Scientist: The target is cell division protein FtsB from Methylobacteriaceae: MRRGQKTSAEQVVLKLRQIEVQTAQGKSLSLACKEAEISEQSYYRWRKEYGGLQIDQARKMKDLERENARLRRLVADLSLEKQVLADVASGNL

The starting minibinder is: SEELRREAIEKAEKALEKADKAIETLRNILETAGPDFSDAERAEFDDALEDAEQIKQELQEILEELQ

Predicted complex (target, then binder):
Amino acid sequence: MRRGQKTSAEQVVLKLRQIEVQTAQGKSLSLACKEAEISEQSYYRWRKEYGGLQIDQARKMKDLERENARLRRLVADLSLEKQVLADVASGNL
Amino acid sequence: SEELRREAIEKAEKALEKADKAIETLRNILETAGPDFSDAERAEFDDALEDAEQIKQELQEILEELQ
């Protein structure tokens, strides 16, 4: 009876991420798959089918983190420039 | 001092342009990627947008004083 089985696309991506993180940390693929409750054959099949989505999302988040760091630096620079301009406007310079 | 004020006006106008572009970029990121953000990620981008908007407002006030 498989009515309670929940192997949605979202669950597959989460299990793939768990396994990839754990193996990157030194855990064997066999053990990581066992803990994620899938076979190694299912891992490779799902990686082929869904791995592109996970890689694209990771790349997108890394790009957004880089853009956030750039924008934070820009805002900090504008804040410093604003103070100088305020001093000029007030006649202090 | 008139020359200094003229230069400050030009710098304030350029700073406003940079702030507008940053705000546009942040709003677009929040609109398109925001639904997928964690709470922490959303807070970081929301904070950046709020800061950029406040800097823009202050620059506008300074520009009015310079003119």

All structures and binding effects here are computed predictions, not measurements.

Relative to the starting design, would A19->W in the binder be expected to raise or lower binding?

Colleague: Lower it, most likely. A19, in the binder's first helix, only grazes target L78, and with tryptophan no reliable bound arrangement emerges. The large ring may not fit there. The starting design remains the incumbent, our best so far.

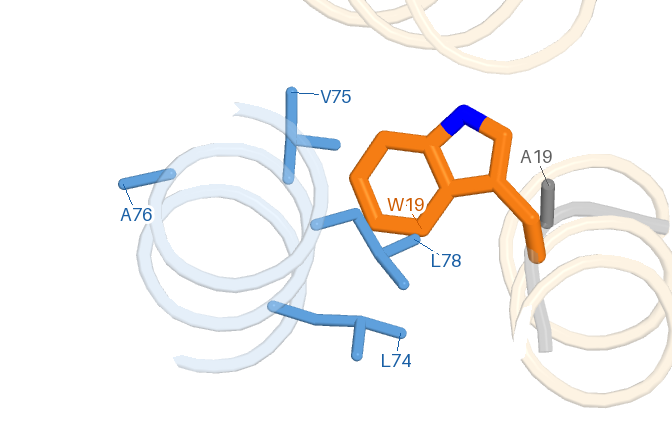
A19->W overlaid on the earlier pose near target L74, V75 and L78, with the old side chain gray, the new one orange and target residues blue. These views use one predicted model apiece and draw its polar contacts as dashes; the discussion ignores those that don't recur across predictions.

Scientist: Does the variant with D51->F and I55->Y weaken or strengthen the association?

Colleague: It is predicted to weaken it, so neither is kept. In the binder's second helix, D51 brushes target V75 and I55 rests against target S79. The variant cannot be placed with confidence. Two aromatic rings a turn apart may crowd the interface.

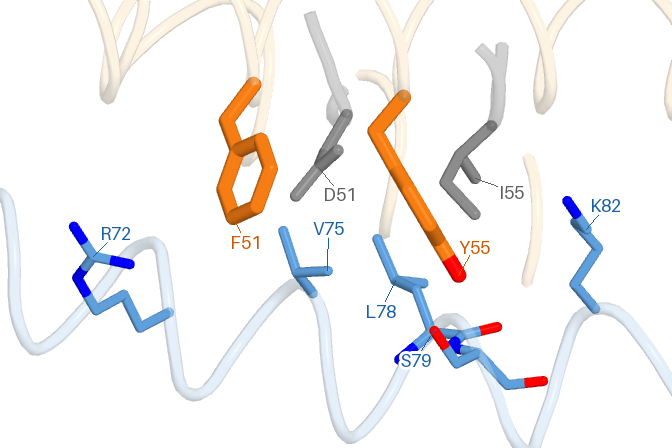
D51->F and I55->Y beside target V75, L78, S79 and K82.

Scientist: Which better describes the variant with T25->I, E44->K, I55->A and I62->A: a stronger binder than the incumbent, or a weaker one?

Colleague: A weaker one, by prediction, and it is dropped. Originally, binder T25 meets target E67 and L71, binder E44 has a backbone hydrogen bond to target R72, and the two isoleucines cover target S79, K82, L85 and A86. No dependable pose remains. Alanines could forfeit packing and lysine could repel R72, but the effects are not separated.

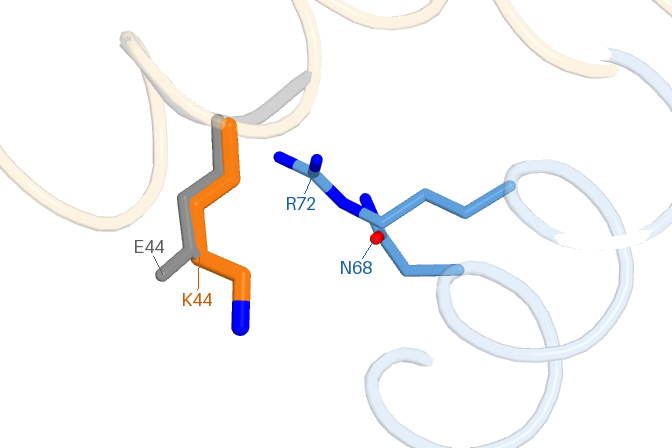
E44->K overlaid on the earlier pose, with target N68 and R72.

Scientist: Can E41->L be regarded as beneficial for engaging the target?

Colleague: Yes, the predicted benefit is large, and this becomes the incumbent. The binder's second-helix glutamate touches target M61 but sits near target E65, another negative charge. Leucine instead lies against target L64, E65 and N68, and binder E44 gains a hydrogen bond to N68. Removing repulsion while adding nonpolar packing probably outweighs the contacts lost by binder K18, I29 and L66.

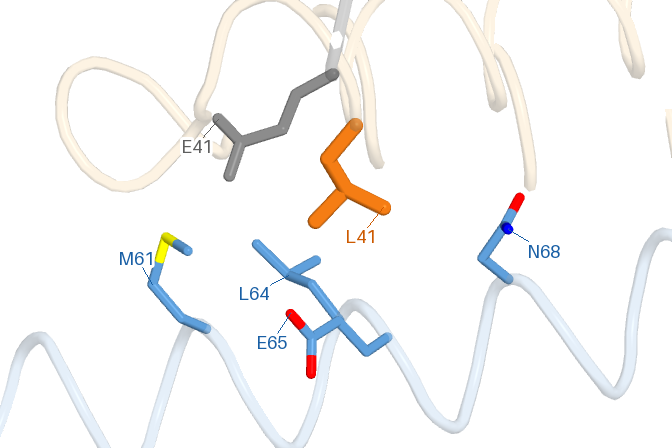
E41->L among target M61, L64, E65 and N68.

Scientist: True or false: combining L26->M, I55->P, I62->M and E65->V strengthens binding.

Colleague: False; modelled binding is essentially unchanged, and the incumbent stays. The binder shifts, and its position 26 reaches beyond target L71 to L64, E67 and N68. The proline keeps target L78 but trades S79 and K82 for V75. Binder M62 retains the isoleucine's partners, while binder position 65 loses a faint touch on target A89. Gains and losses may cancel, and proline generally strains a helix.

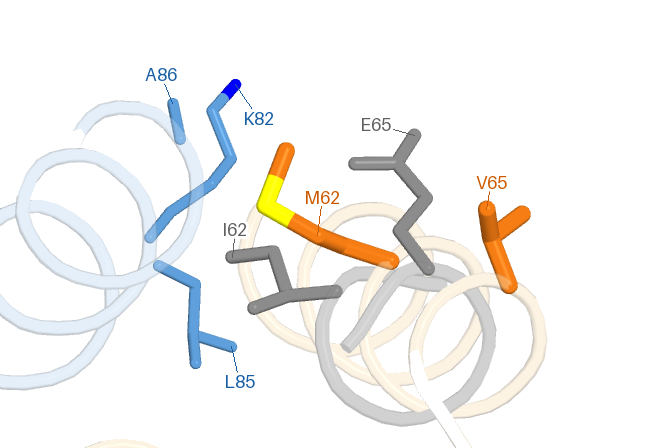
I62->M and E65->V near target K82, L85 and A86, with the old binder overlaid on the new pose.

Scientist: Would E44->M hurt the binder's grip on the target?

Colleague: Yes, it is expected to weaken binding, so E44 stays. The glutamate hydrogen-bonds to target N68. Methionine leans on N68 and bonds to it through the backbone, while binder L41 loses touch with that asparagine. A polar side chain may suit this spot better.

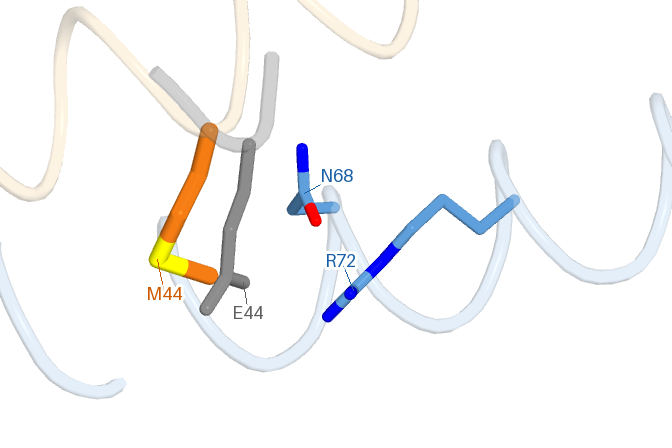
E44->M with target N68 and R72.

Scientist: Relative to the incumbent, would I62->Y be expected to raise or lower binding?

Colleague: Lower it, most likely, and by a lot. Late in the binder's second helix, isoleucine nestles against target K82, L85 and A86. Tyrosine contacts target L78 and K82 and hydrogen-bonds to the L78 backbone, with the binder in a different pose. The ring seems too bulky for the original fit, so I62 is retained.

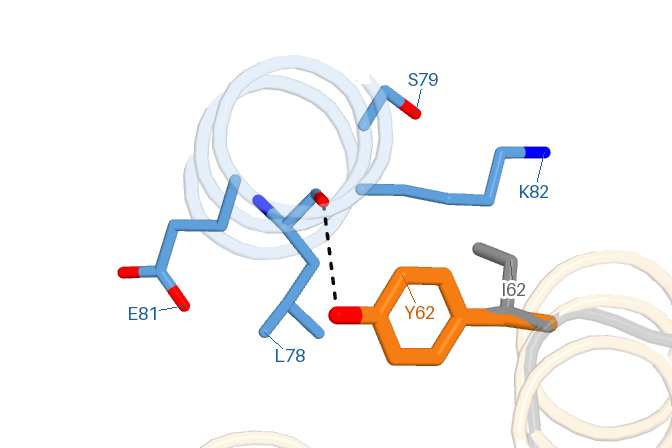
I62->Y near target L78 and K82, with the old binder overlaid on the new pose.

Scientist: Does the variant with A12->M and A15->S weaken or strengthen the association?

Colleague: It weakens it sharply in the prediction and is set aside. On the binder's first helix, methionine firms up a marginal contact with target L85, and serine replaces packing against target E81 with a hydrogen bond. Those local contacts do not explain the drop. Farther away, binder L41 and E44 lose their interactions with target N68, which may matter more.

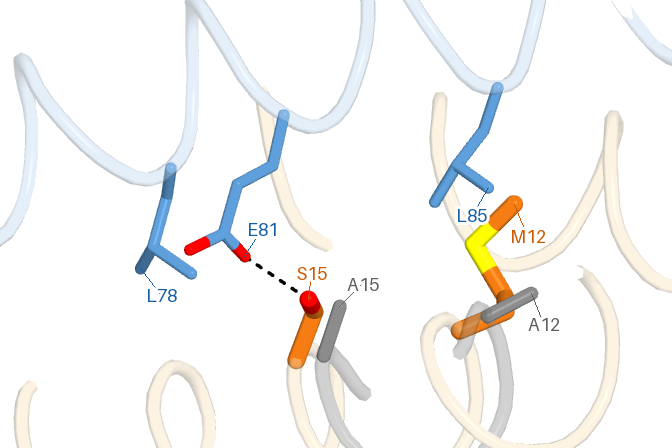
A12->M and A15->S beside target L78, E81 and L85.

Scientist: Is the variant with E44->S and F45->Q a stronger binder than the incumbent, or a weaker one?

Colleague: A weaker one, as computed, so it is not kept. Serine hydrogen-bonds to target N68 and adds a bond to R72. But binder F45 spans target L64, N68 and L71, whereas glutamine reaches only N68. Uncovering the leucines plausibly costs more than new contacts from binder T25 and I29 return, though neither substitution is isolated.

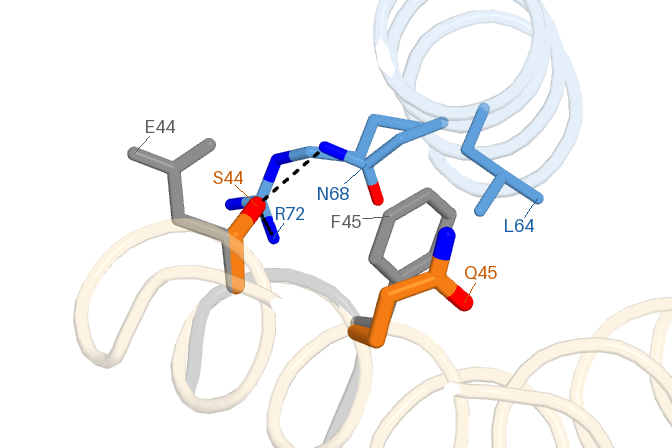
E44->S and F45->Q near target L64, N68 and R72, with the old binder overlaid on the new pose.

Scientist: Can F45->I be regarded as beneficial?

Colleague: No, it is predicted to be highly detrimental, and the incumbent stands. Isoleucine also keeps only target N68, giving up L64 and L71. Binder L41 loses target L64 too, and binder E44 loses its hydrogen bond. Hydrophobicity alone appears insufficient here without the reach of a ring.

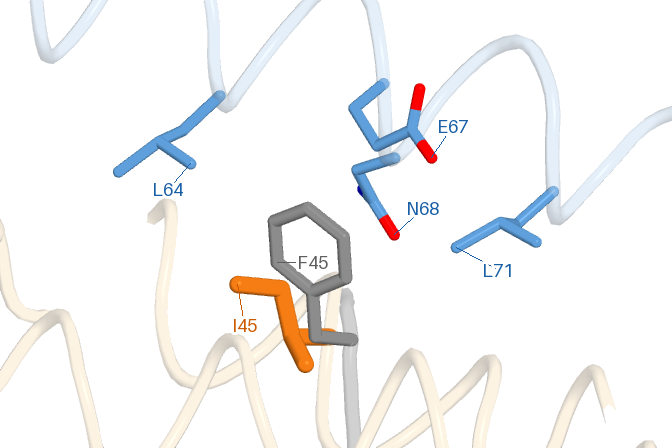
F45->I among target L64, E67, N68 and L71.

Scientist: True or false: F45->Y with A52->L strengthens binding.

Colleague: True, predicted binding improves, and both join L41 in the new incumbent. Tyrosine preserves the phenylalanine's contacts, adds target E67 and hydrogen-bonds to the backbone of target L64. Farther along the second helix, leucine settles against target V75, which alanine hardly reaches, and binder D51 now contacts V75 as well. The polar bond, the fuller nonpolar packing or both could be responsible.

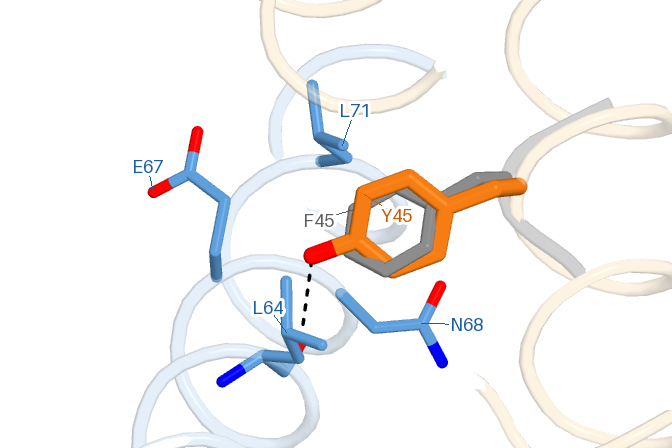
F45->Y among target L64, E67, N68 and L71.

Scientist: Would A12->T hurt the binder's grip?

Colleague: No, binding is expected to hold steady. Alanine and threonine alike only skim target L85, so a modest change here probably matters little. The incumbent keeps alanine.

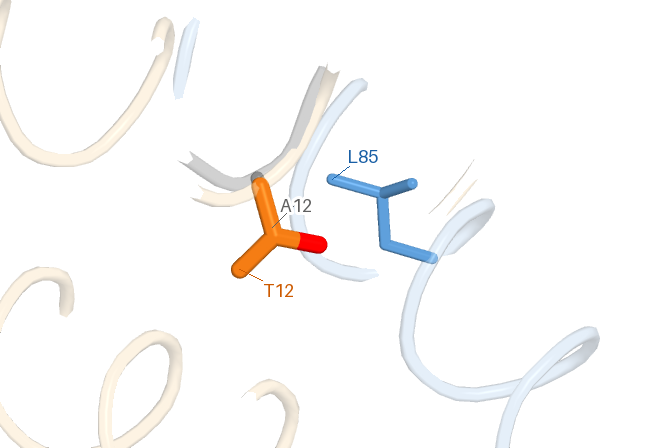
A12->T beside target L85.

Scientist: Would G34->P with P35->G be expected to raise or lower binding?

Colleague: Neither; it would likely leave binding unchanged, and the swap is not adopted. These binder loop positions make no lasting contact with the target before or after. Neighbouring binder A33 loses contact with target L64, apparently at little cost.

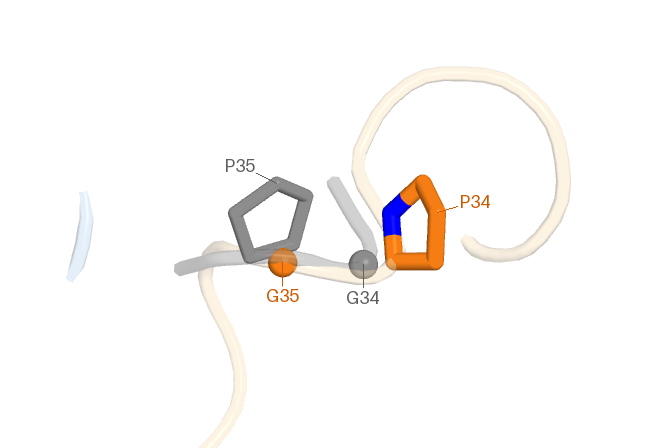
G34->P and P35->G, with no target residue close enough to be drawn.

Scientist: Does the variant with K11->Y, K18->Y, D36->Q and L41->R weaken or strengthen the association?

Colleague: It greatly weakens the modelled association and is discarded. In the incumbent, the first-helix lysines rest on target L85 and L78, the loop aspartate on target K60, and the leucine on target L64, E65 and N68. The variant has no convincing placement. Arginine might seem a match for E65, yet it may sacrifice the leucine's fit; the other substitutions could equally be at fault.

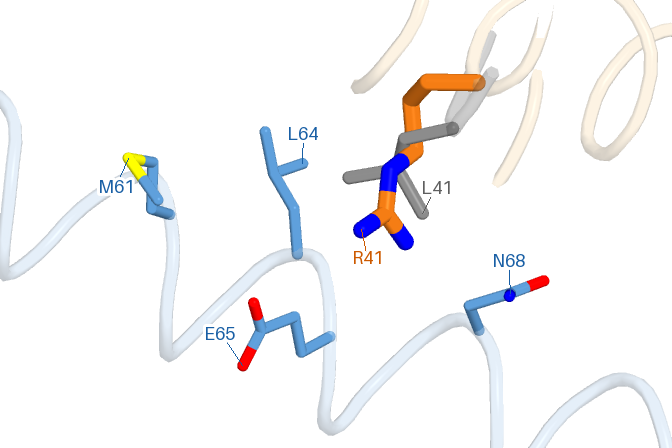
L41->R among target M61, L64, E65 and N68.

Scientist: Which better describes the variant with A12->Y, E44->T, A48->W and L52->S: stronger than the incumbent, or weaker?

Colleague: Much weaker, by prediction, so none carries forward. The incumbent's E44 bonds to target N68 and forms a salt bridge with R72, and its L52 covers target V75. Its A12 lightly touches target L85, and its A48 target L71 and V75. The variant's pose is uncertain, so crowding by the rings and loss of packing with serine are only possible explanations.

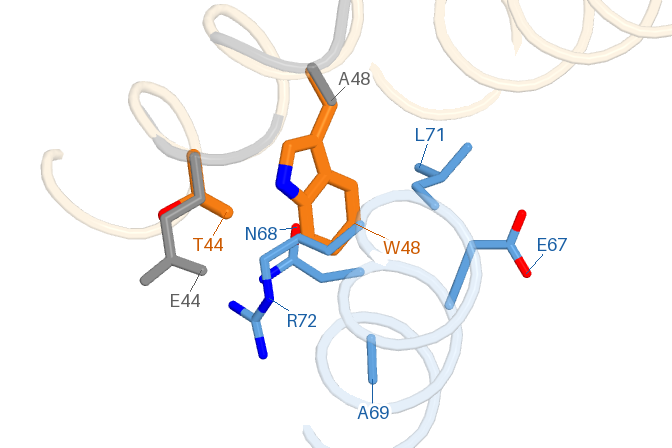
A48->W and E44->T overlaid on the earlier pose, near target N68, L71 and R72.

Scientist: Can L4->A, S38->N, E44->K and Y45->W together be regarded as beneficial?

Colleague: No, the computed effect is severely detrimental, and the incumbent is unchanged. Binder L4 ordinarily contacts target V88 and L93, while binder S38 grazes target M61 from the loop. No trustworthy complex emerges after the changes. Alanine may shed packing, lysine would turn attraction to target R72 into repulsion, and tryptophan lacks tyrosine's hydroxyl, but no single cause can be assigned.

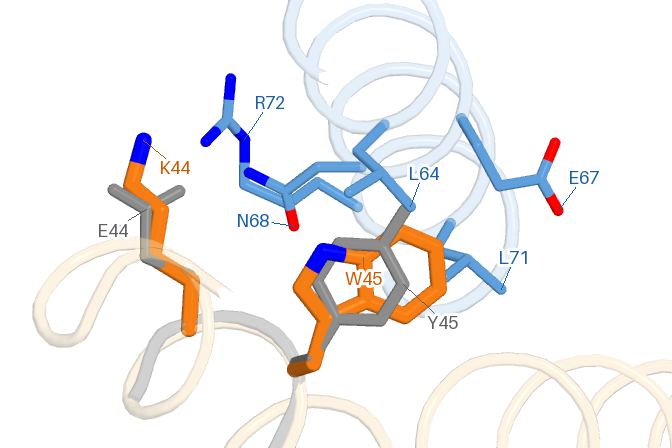
Y45->W and E44->K overlaid on the earlier pose, near target L64, N68, L71 and R72.

Scientist: True or false: combining L26->A, D36->P, E44->S and A48->I strengthens binding.

Colleague: True, binding is predicted to improve, and all four enter the incumbent. Binder I48 fits against target N68, L71 and R72, where alanine offered little. The loop proline contacts target Q57 and M61 in place of K60. Serine keeps a hydrogen bond to target N68 but gives up the R72 salt bridge, and binder A26 largely withdraws from target L71. Binder Y45 also gains a bond to the target's N68 backbone. Added packing may outweigh the losses, though no substitution earns the credit alone.

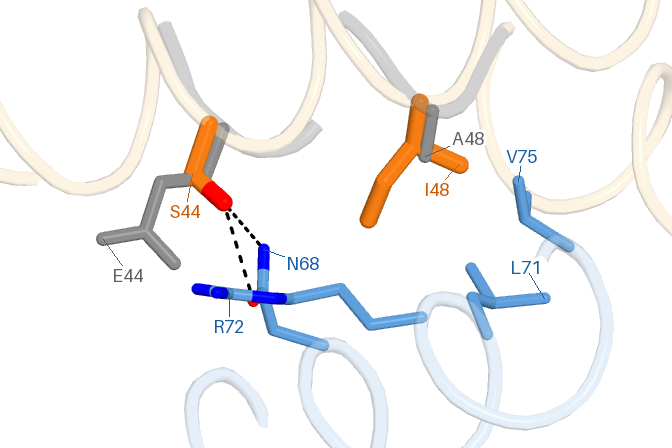
A48->I and E44->S beside target N68, L71, R72 and V75.

Scientist: Which design is best overall?

Colleague: This incumbent, carrying L26->A, D36->P, E41->L, E44->S, F45->Y, A48->I and A52->L. It is predicted to bind far better than the start, with a confidently modelled interface.

Its sequence is: SEELRREAIEKAEKALEKADKAIETARNILETAGPPFSDALRASYDDILEDLEQIKQELQEILEELQ

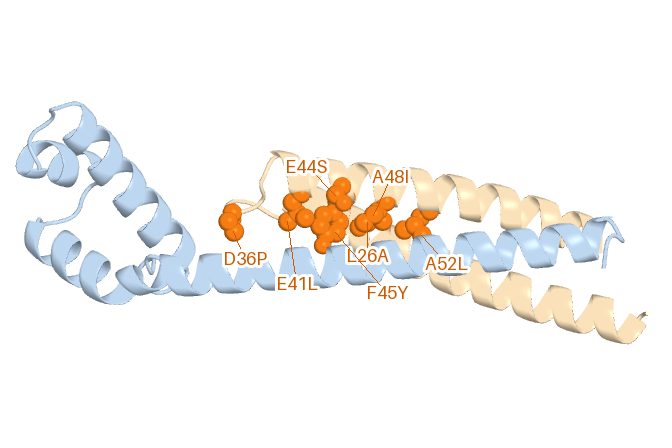
The whole final complex, with the target pale blue, the binder pale orange and side chains that differ from the start as orange spheres.

Scientist: What does this target want from a binder?

Colleague: The predictions favor a largely nonpolar stripe along the binder's second helix, with hydrogen bonds around target N68. The clearest preference is leucine over glutamate at binder position 41, beside target E65. Binder position 45 favors phenylalanine or tyrosine, able to reach target L71, and position 44 seems suited to a hydrogen-bonding glutamate or serine. Binder I48 and L52 supply medium-sized aliphatic chains against target L71 and V75, and loop residue P36 meets target M61, though their support comes from combined substitutions. Binder I55, L59 and I62 continue the stripe, with binder E58 pairing with target K82.

On the binder, the predictions disfavor tryptophan at 19, tyrosine at 62, methionine at 44 and losing the ring at 45. More tentatively, they argue against lysine at 44, near target R72, and bulky aromatics at 48, 51 and 55.